The target was the DUF1076 domain-containing protein from Salmonella enterica.

Target sequence: MQSDIMRSQLHKKIEEFSFPVDTEGFLCAEEYLKCPITLDVPKNGVFVKVSSQSDVCCLFDKDALLNLVRQELKHPLSREPISMDMIVRKRDCYFNTSREKFTSI

Starting minibinder sequence: NIEKIVEKIIKEVLKLGKAYYKKGKKPTEEDYKKAAKRAKEIIDEYGIKDEVVEAYKEVVRKMLKNGYIWFFIYVMTPVLQQ

A model of the two together, with the target as the first chain:
Amino acid sequence: MQSDIMRSQLHKKIEEFSFPVDTEGFLCAEEYLKCPITLDVPKNGVFVKVSSQSDVCCLFDKDALLNLVRQELKHPLSREPISMDMIVRKRDCYFNTSREKFTSI
Amino acid sequence: NIEKIVEKIIKEVLKLGKAYYKKGKKPTEEDYKKAAKRAKEIIDEYGIKDEVVEAYKEVVRKMLKNGYIWFFIYVMTPVLQQ
Repeated sequence: MQSDIMRSQLHKKIEEFSFPVDTEGFLCAEEYLKCPITLDVPKNGVFVKVSSQSDVCCLFDKDALLNLVRQELKHPLSREPISMDMIVRKRDCYFNTSREKFTSI
Repeated sequence: NIEKIVEKIIKEVLKLGKAYYKKGKKPTEEDYKKAAKRAKEIIDEYGIKDEVVEAYKEVVRKMLKNGYIWFFIYVMTPVLQQ
């Protein structure tokens, strides 16, 4: 089934692009590091675009995101399906102080 | 008293999500909006957003692997995120 292949690919990318979160390594208030699912700062996080056509990213808890993807659920903010291009590397996301949001390159 | 109101909000939204899940029925966008509007009205009336956020976190921590939690998450996060 196509959805099983996509879930496997998403799972692998989430694992690969995830990282341990160190709040002192970010230029933002801790509030902006809170996962949209758990409403807490993740121990292991991954940046996900709000939608495939947006440069705005949110930091997600890795395990919560894996559960969302496993169940074929949609992004909590945009209500769009999670796609491969929405999962981005830590190094490609920066906190934009004027917009008060993480943005991707 | 505030604790009872918080518990009532949590219980009502979880009950709705469980009902959808049990019937295998996917909620519509209007179903999400109606539930969120109701929750927001109560939260704003009693000024209990912080208390509901703490209750939300505990519920999600305990129940993340349950299939019916996602209605609760999708209803509550637009109301609680700030």

All structures and binding outcomes described here were computed, not measured.

## Candidate 1: I2K

The first edit, I2K, left predicted binding about where it was. Neither isoleucine nor lysine at this position in the binder's first helix kept any contact with the target, which probably explained the tolerance. The starting design remained the current lead.

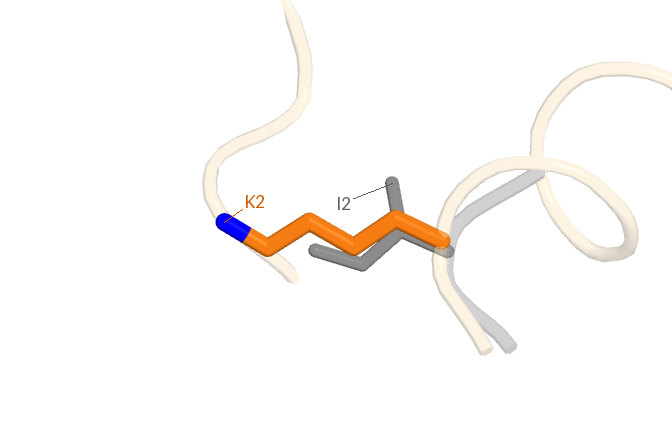
I2K, with the old side chain gray and the new one orange; target residues, blue in other close-ups, are too distant to appear. In every panel, a dashed line is a polar contact in that particular model; some don't hold up in repeat predictions, and the text doesn't count them.

## Candidate 2: K65F

With K65F, the binder was predicted to grip the target worse. The lysine, in a binder loop, had only grazed target N67 and R70, whereas phenylalanine settled against N67. Closer contact did not help, perhaps because a nonpolar ring was a poor partner for this polar patch.

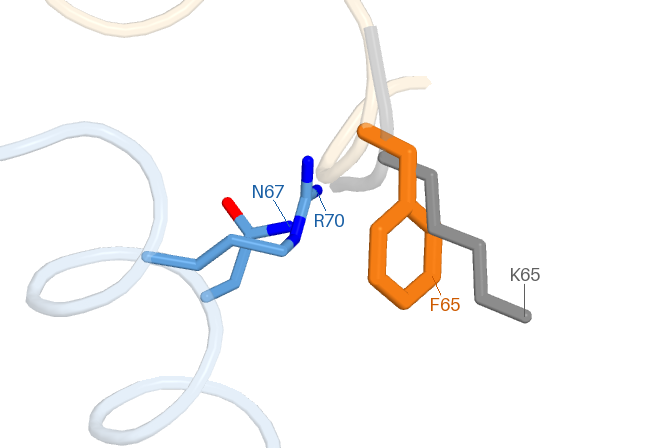
K65F beside target N67 and R70.

## Candidate 3: G67S

The G67S variant was modelled as affinity-neutral. Glycine and serine in this binder loop both just brushed target Q71, so there seemed to be room for a small side chain but little reward. Binder Y74 also gained contact with target R79, without evident benefit.

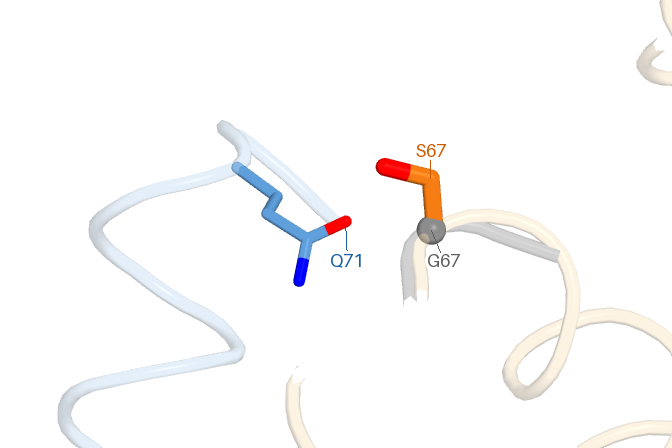
G67S near target Q71.

## Candidate 4: M63L

I'd call M63L neutral for predicted binding. It exchanged one hydrophobic side chain for another in the binder's third helix, and neither engaged the target consistently.

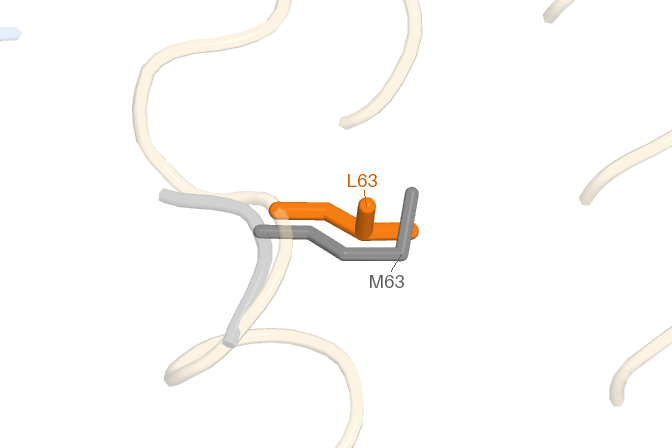
M63L, with no target residue near enough to draw.

## Candidate 5: I73F

Once I73F was in the sequence, computed affinity was lower. Isoleucine in the binder's fourth helix had scarcely reached target I37, while phenylalanine pressed against I37 and P76. Binder W70 gained packing and a hydrogen bond with target Q71, and binder Y74 met target R79. These gains did not explain the decline, though the larger ring may have fitted awkwardly.

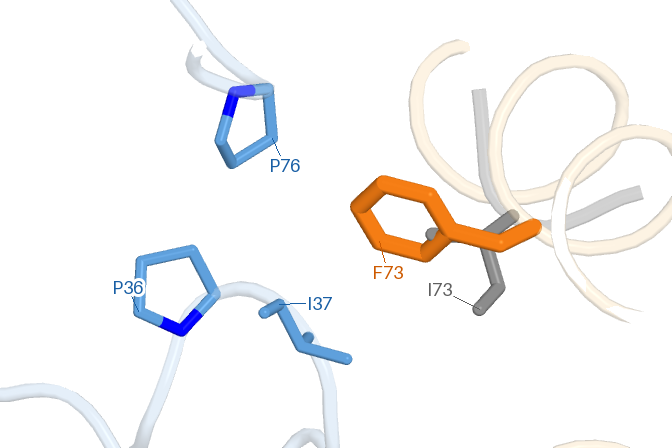
I73F with target P36, I37 and P76.

## Candidate 6: E29D

The predicted effect of E29D on binding was neutral. Glutamate in the binder's second helix had formed a salt bridge with target R79, which the shorter aspartate hardly reached. Binder Y74 lost its backbone hydrogen bond to that arginine, and packing shifted around target I37 and L39. The salt bridge appeared dispensable here.

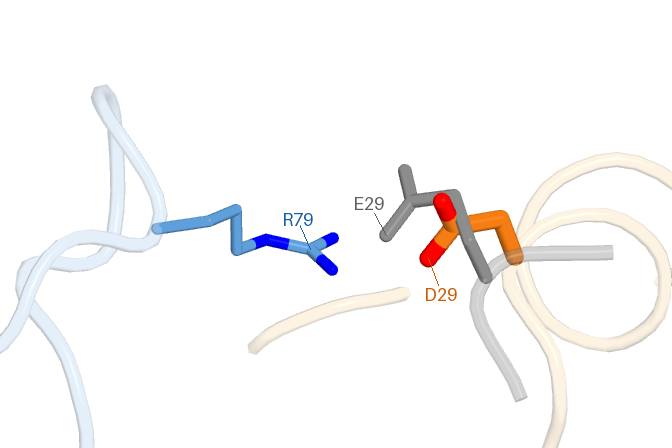
E29D next to target R79.

## Candidate 7: Q81N

For Q81N, predicted binding held. Glutamine near the binder's C-terminus had rested on target P36 and L39, and the shorter asparagine kept only L39. The backbone hydrogen bond from binder Y74 to target R79 also disappeared, but neither loss carried a clear cost.

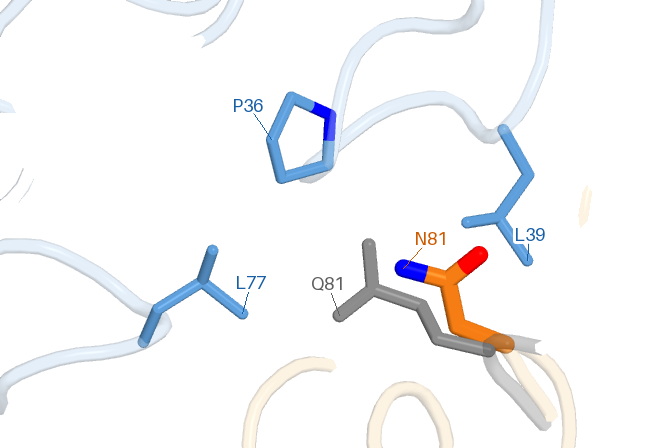
Q81N with target P36, L39 and L77.

## Candidate 8: Y32F

With Y32F, the binder's modelled grip was about the same. Tyrosine in its second helix had leaned on target R79. Without the hydroxyl, the ring only skimmed that arginine, while binder Y74 came into contact with it. The hydroxyl was apparently unnecessary.

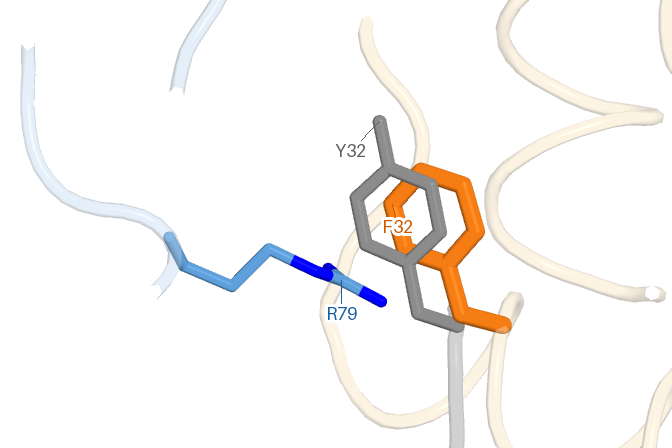
Y32F beside target R79.

## Candidate 9: Y32H

The Y32H variant was predicted to enhance affinity and became the current lead. Histidine made only glancing contact with target R79, where tyrosine had lain against it. Elsewhere, binder W70 gained a hydrogen bond to target N67, and binder I73 and Y74 settled against target I37 and R79, respectively.

Phenylalanine had also loosened the arginine contact, so that alone could not account for the gain. A smaller, polar ring able to accept a hydrogen bond may have suited the arginine better. Later models carrying binder H32 did show a hydrogen bond to target R79.

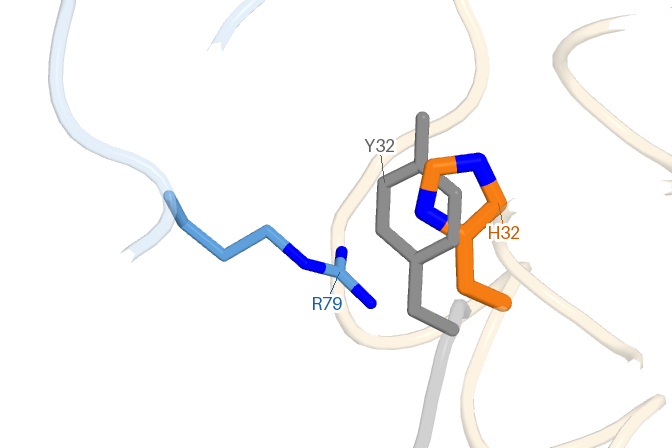
Y32H beside target R79.

## Candidate 10: K57M

I'd call K57M a heavy loser for predicted binding. Lysine in the binder's third helix had lain against target L39 and the acidic D40, although it was also near the positive target K34. With methionine, the binder could not be placed reliably on the target, leaving no new contacts to interpret. Losing the positive charge beside target D40 was a plausible cause.

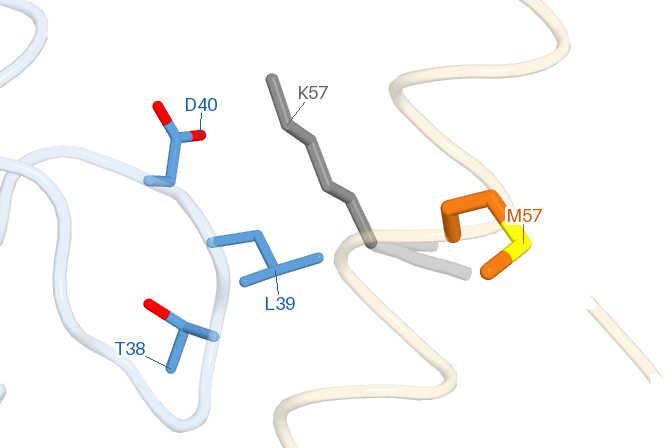
K57M overlaid on the earlier design's pose, with target T38, L39 and D40.

## Candidate 11: K65R

Once K65R was in place, expected affinity was essentially unchanged. Lysine had lightly touched target N67, while arginine brought its charge near the similarly positive target R70. Target R79 lost its salt bridge with binder E29 and its backbone hydrogen bond with binder Y74. Set beside K65F, this suggested that the loop preferred a flexible, polar side chain.

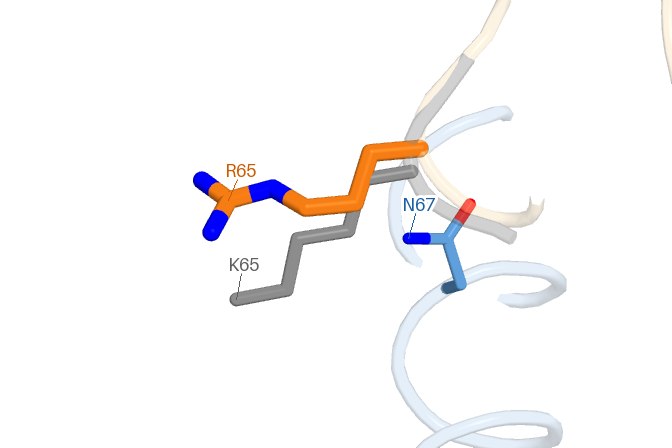
K65R near target N67.

## Candidate 12: Q81Y

The effect of Q81Y on computed binding was positive, making Y32H+Q81Y the current lead. In the previous lead, glutamine had contacted only target L39. Tyrosine spread across target C35, P36, L39, C58 and L77, a largely nonpolar patch that a broad aromatic ring could probably cover better than a small amide.

Binder T77 also gained a hydrogen bond to the backbone of target P36, and binder K57 no longer sat near the like charge of target K34. The improvement came despite binder E29 losing its salt bridge to target R79 and binder I73 losing its packing against target I37.

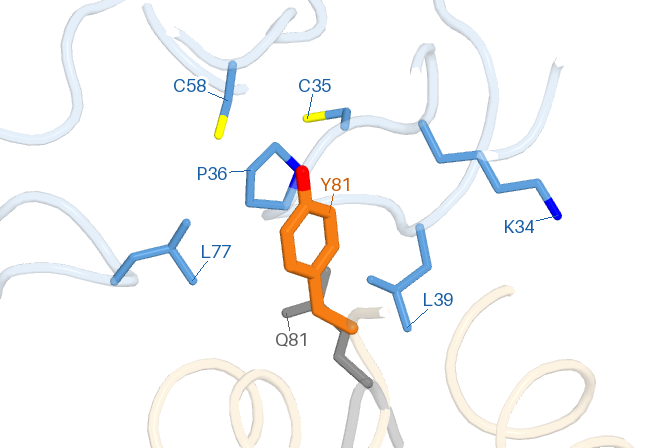
Q81Y among target K34, C35, P36, L39, C58 and L77.

## Candidate 13: Y81H

For Y81H, predicted binding worsened. Histidine retained target P36 and L39 but gave up tyrosine's contacts with target C35, C58 and L77. A ring alone seemed insufficient: histidine was probably too small and polar to cover this patch.

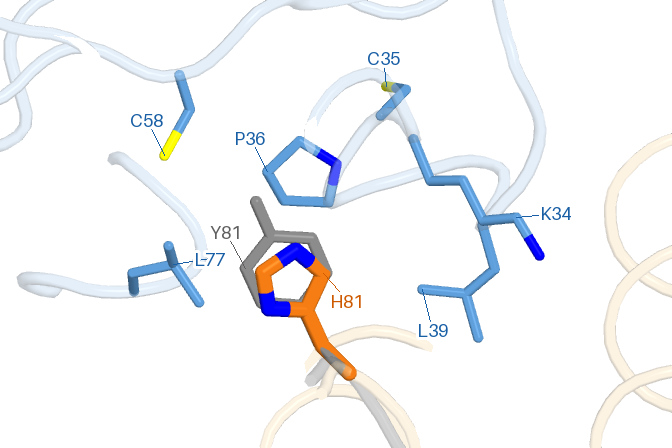
Y81H among target K34, C35, P36, L39, C58 and L77.

## Candidate 14: P78D

With P78D, the binder was expected to hold the target less well. Proline in its fourth helix had just grazed target R79, and aspartate made a salt bridge there. Binder I73 regained target I37, but binder T77 lost its hydrogen bond to target P36, and binder Y81 lost target C35. Disturbing these neighbours may have cost more than the new charge pair supplied.

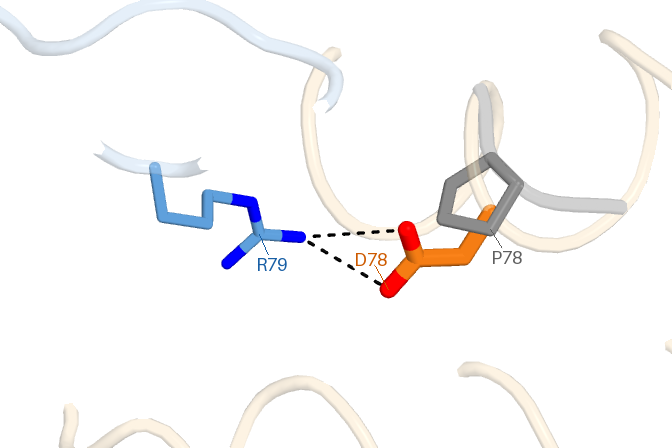
P78D next to target R79.

## Candidate 15: E29P

The E29P variant was computed to be affinity-neutral. Glutamate had rested against target R79, whereas proline made no lasting contact. Together with E29D, this suggested that binder position 29 contributed little despite lying at the interface.

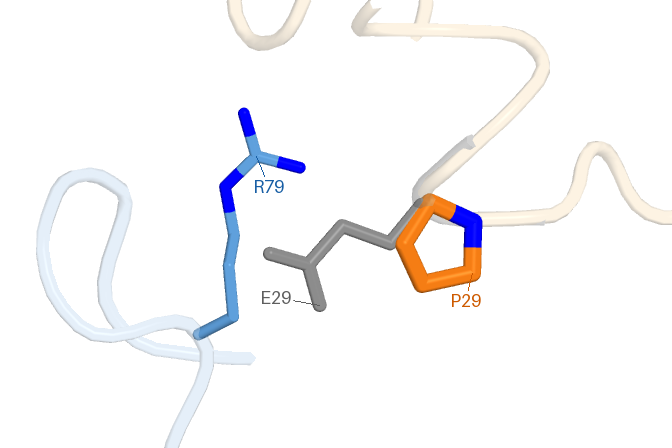
E29P near target R79.

## Candidate 16: E41K

I'd call E41K neutral for modelled binding. The edit reversed a charge in the binder's second helix, but neither side chain stayed in touch with the target, so there was no direct pairing to disrupt.

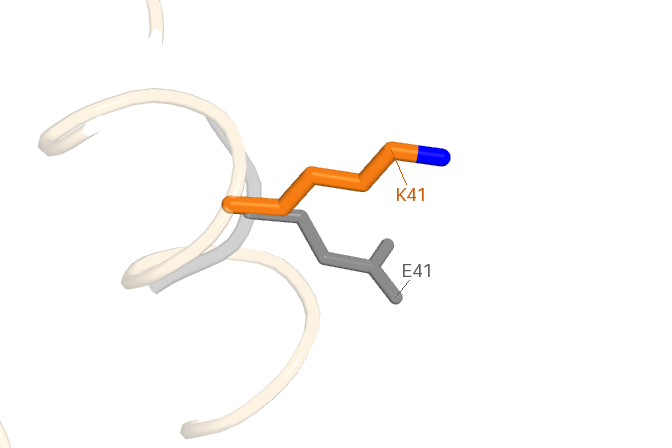
E41K, with no target residue close enough to show.

## Candidate 17: L80F

Once L80F was in the sequence, predicted affinity was far lower. Both leucine and phenylalanine in the binder's fourth helix sat against target L39, but neighbouring binder Y81 lost contact with target C35. That small change did not fully explain so large a drop. The bulkier, rigid ring may have crowded a site that fitted leucine well.

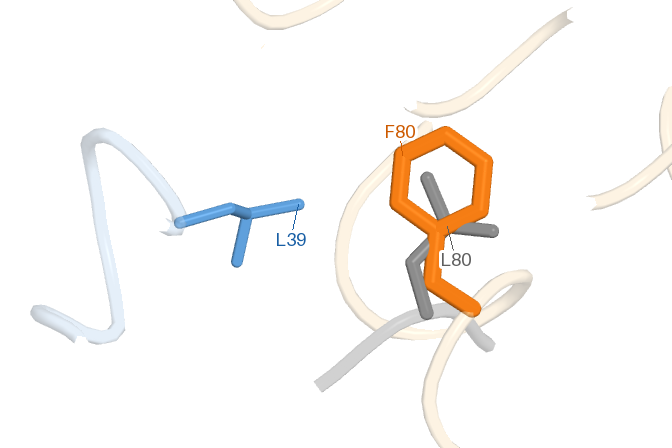
L80F beside target L39.

## Candidate 18: W70R

The predicted effect of W70R on binding was negative. Tryptophan in the binder's fourth helix had covered the hydrophobic target residues I37, L68 and L73. Arginine kept only L68 of these and reached target Q71.

Binder E29 gained salt bridges to target K74 and R79, and binder V53 met target L39, while binder H32 lost its hydrogen bond to target R79. The gains apparently could not make up for replacing a large nonpolar surface with a charged group.

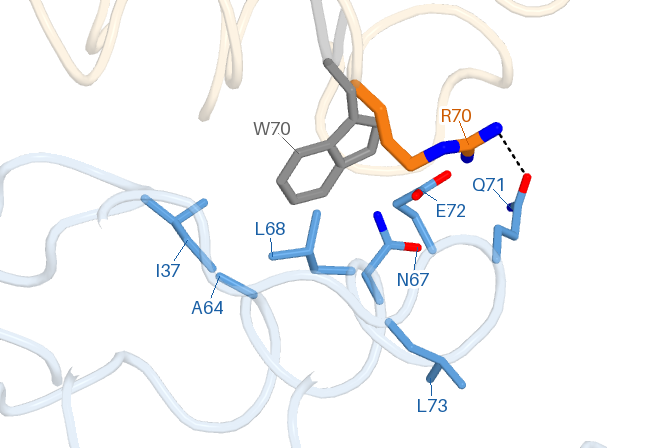
W70R with target I37, A64, N67, L68, Q71, E72 and L73.

## Candidate 19: K57R

For K57R, predicted binding held, and the current lead stayed as it was. Like lysine, arginine lay against target L39 and D40. It lacked the salt bridge to D40 and approached the positive target K34, but added a hydrogen bond to the backbone of target L39. The contrast with methionine suggested that a long, positive side chain mattered more than one particular salt bridge.

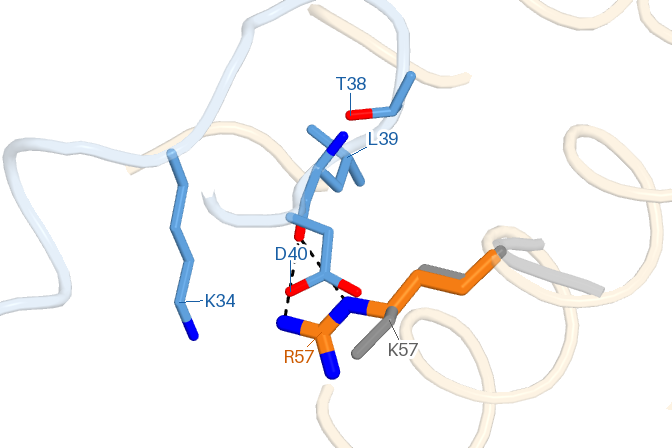
K57R with target K34, T38, L39 and D40.

## The final design and what the predictions favored

The best design was Y32H+Q81Y, predicted to bind far better than the starting minibinder.

Final sequence: NIEKIVEKIIKEVLKLGKAYYKKGKKPTEEDHKKAAKRAKEIIDEYGIKDEVVEAYKEVVRKMLKNGYIWFFIYVMTPVLYQ

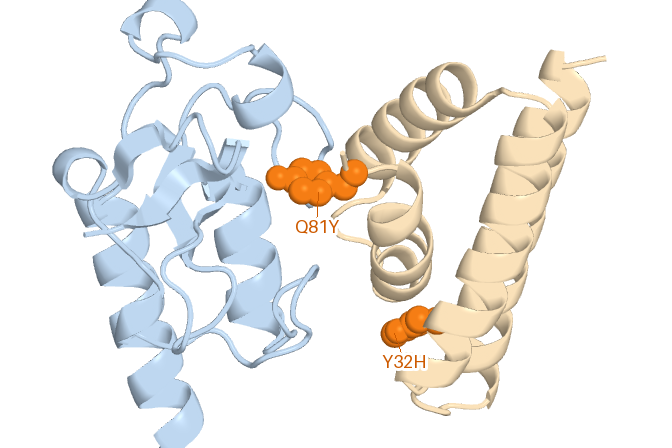
The final complex, with the target pale blue, the binder pale orange and the side chains changed by Y32H+Q81Y as orange spheres.

The predictions favored broad aromatic side chains on the target's nonpolar patches: binder Y81 over target C35, P36, L39, C58 and L77, and binder W70 over target I37, L68 and L73. They also favored leucine at binder position 80 against target L39, lysine or arginine at binder position 57 beside target D40, and histidine at binder position 32 near target R79.

Binder Y56, Y74 and T77 made hydrogen bonds to the target backbone at I37, K74 and P36, respectively, and binder L64 rested on target A64. These positions were never edited, so their preferences remained untested.

The predictions argued against phenylalanine at binder positions 65, 73 and especially 80, and against methionine at 57, arginine at 70, aspartate at 78 and histidine in place of tyrosine at 81. Extra contacts and salt bridges to target R79 were unreliable guides. Overall, the predictions favored covering the nonpolar patches without crowding them, while keeping a positive charge beside target D40.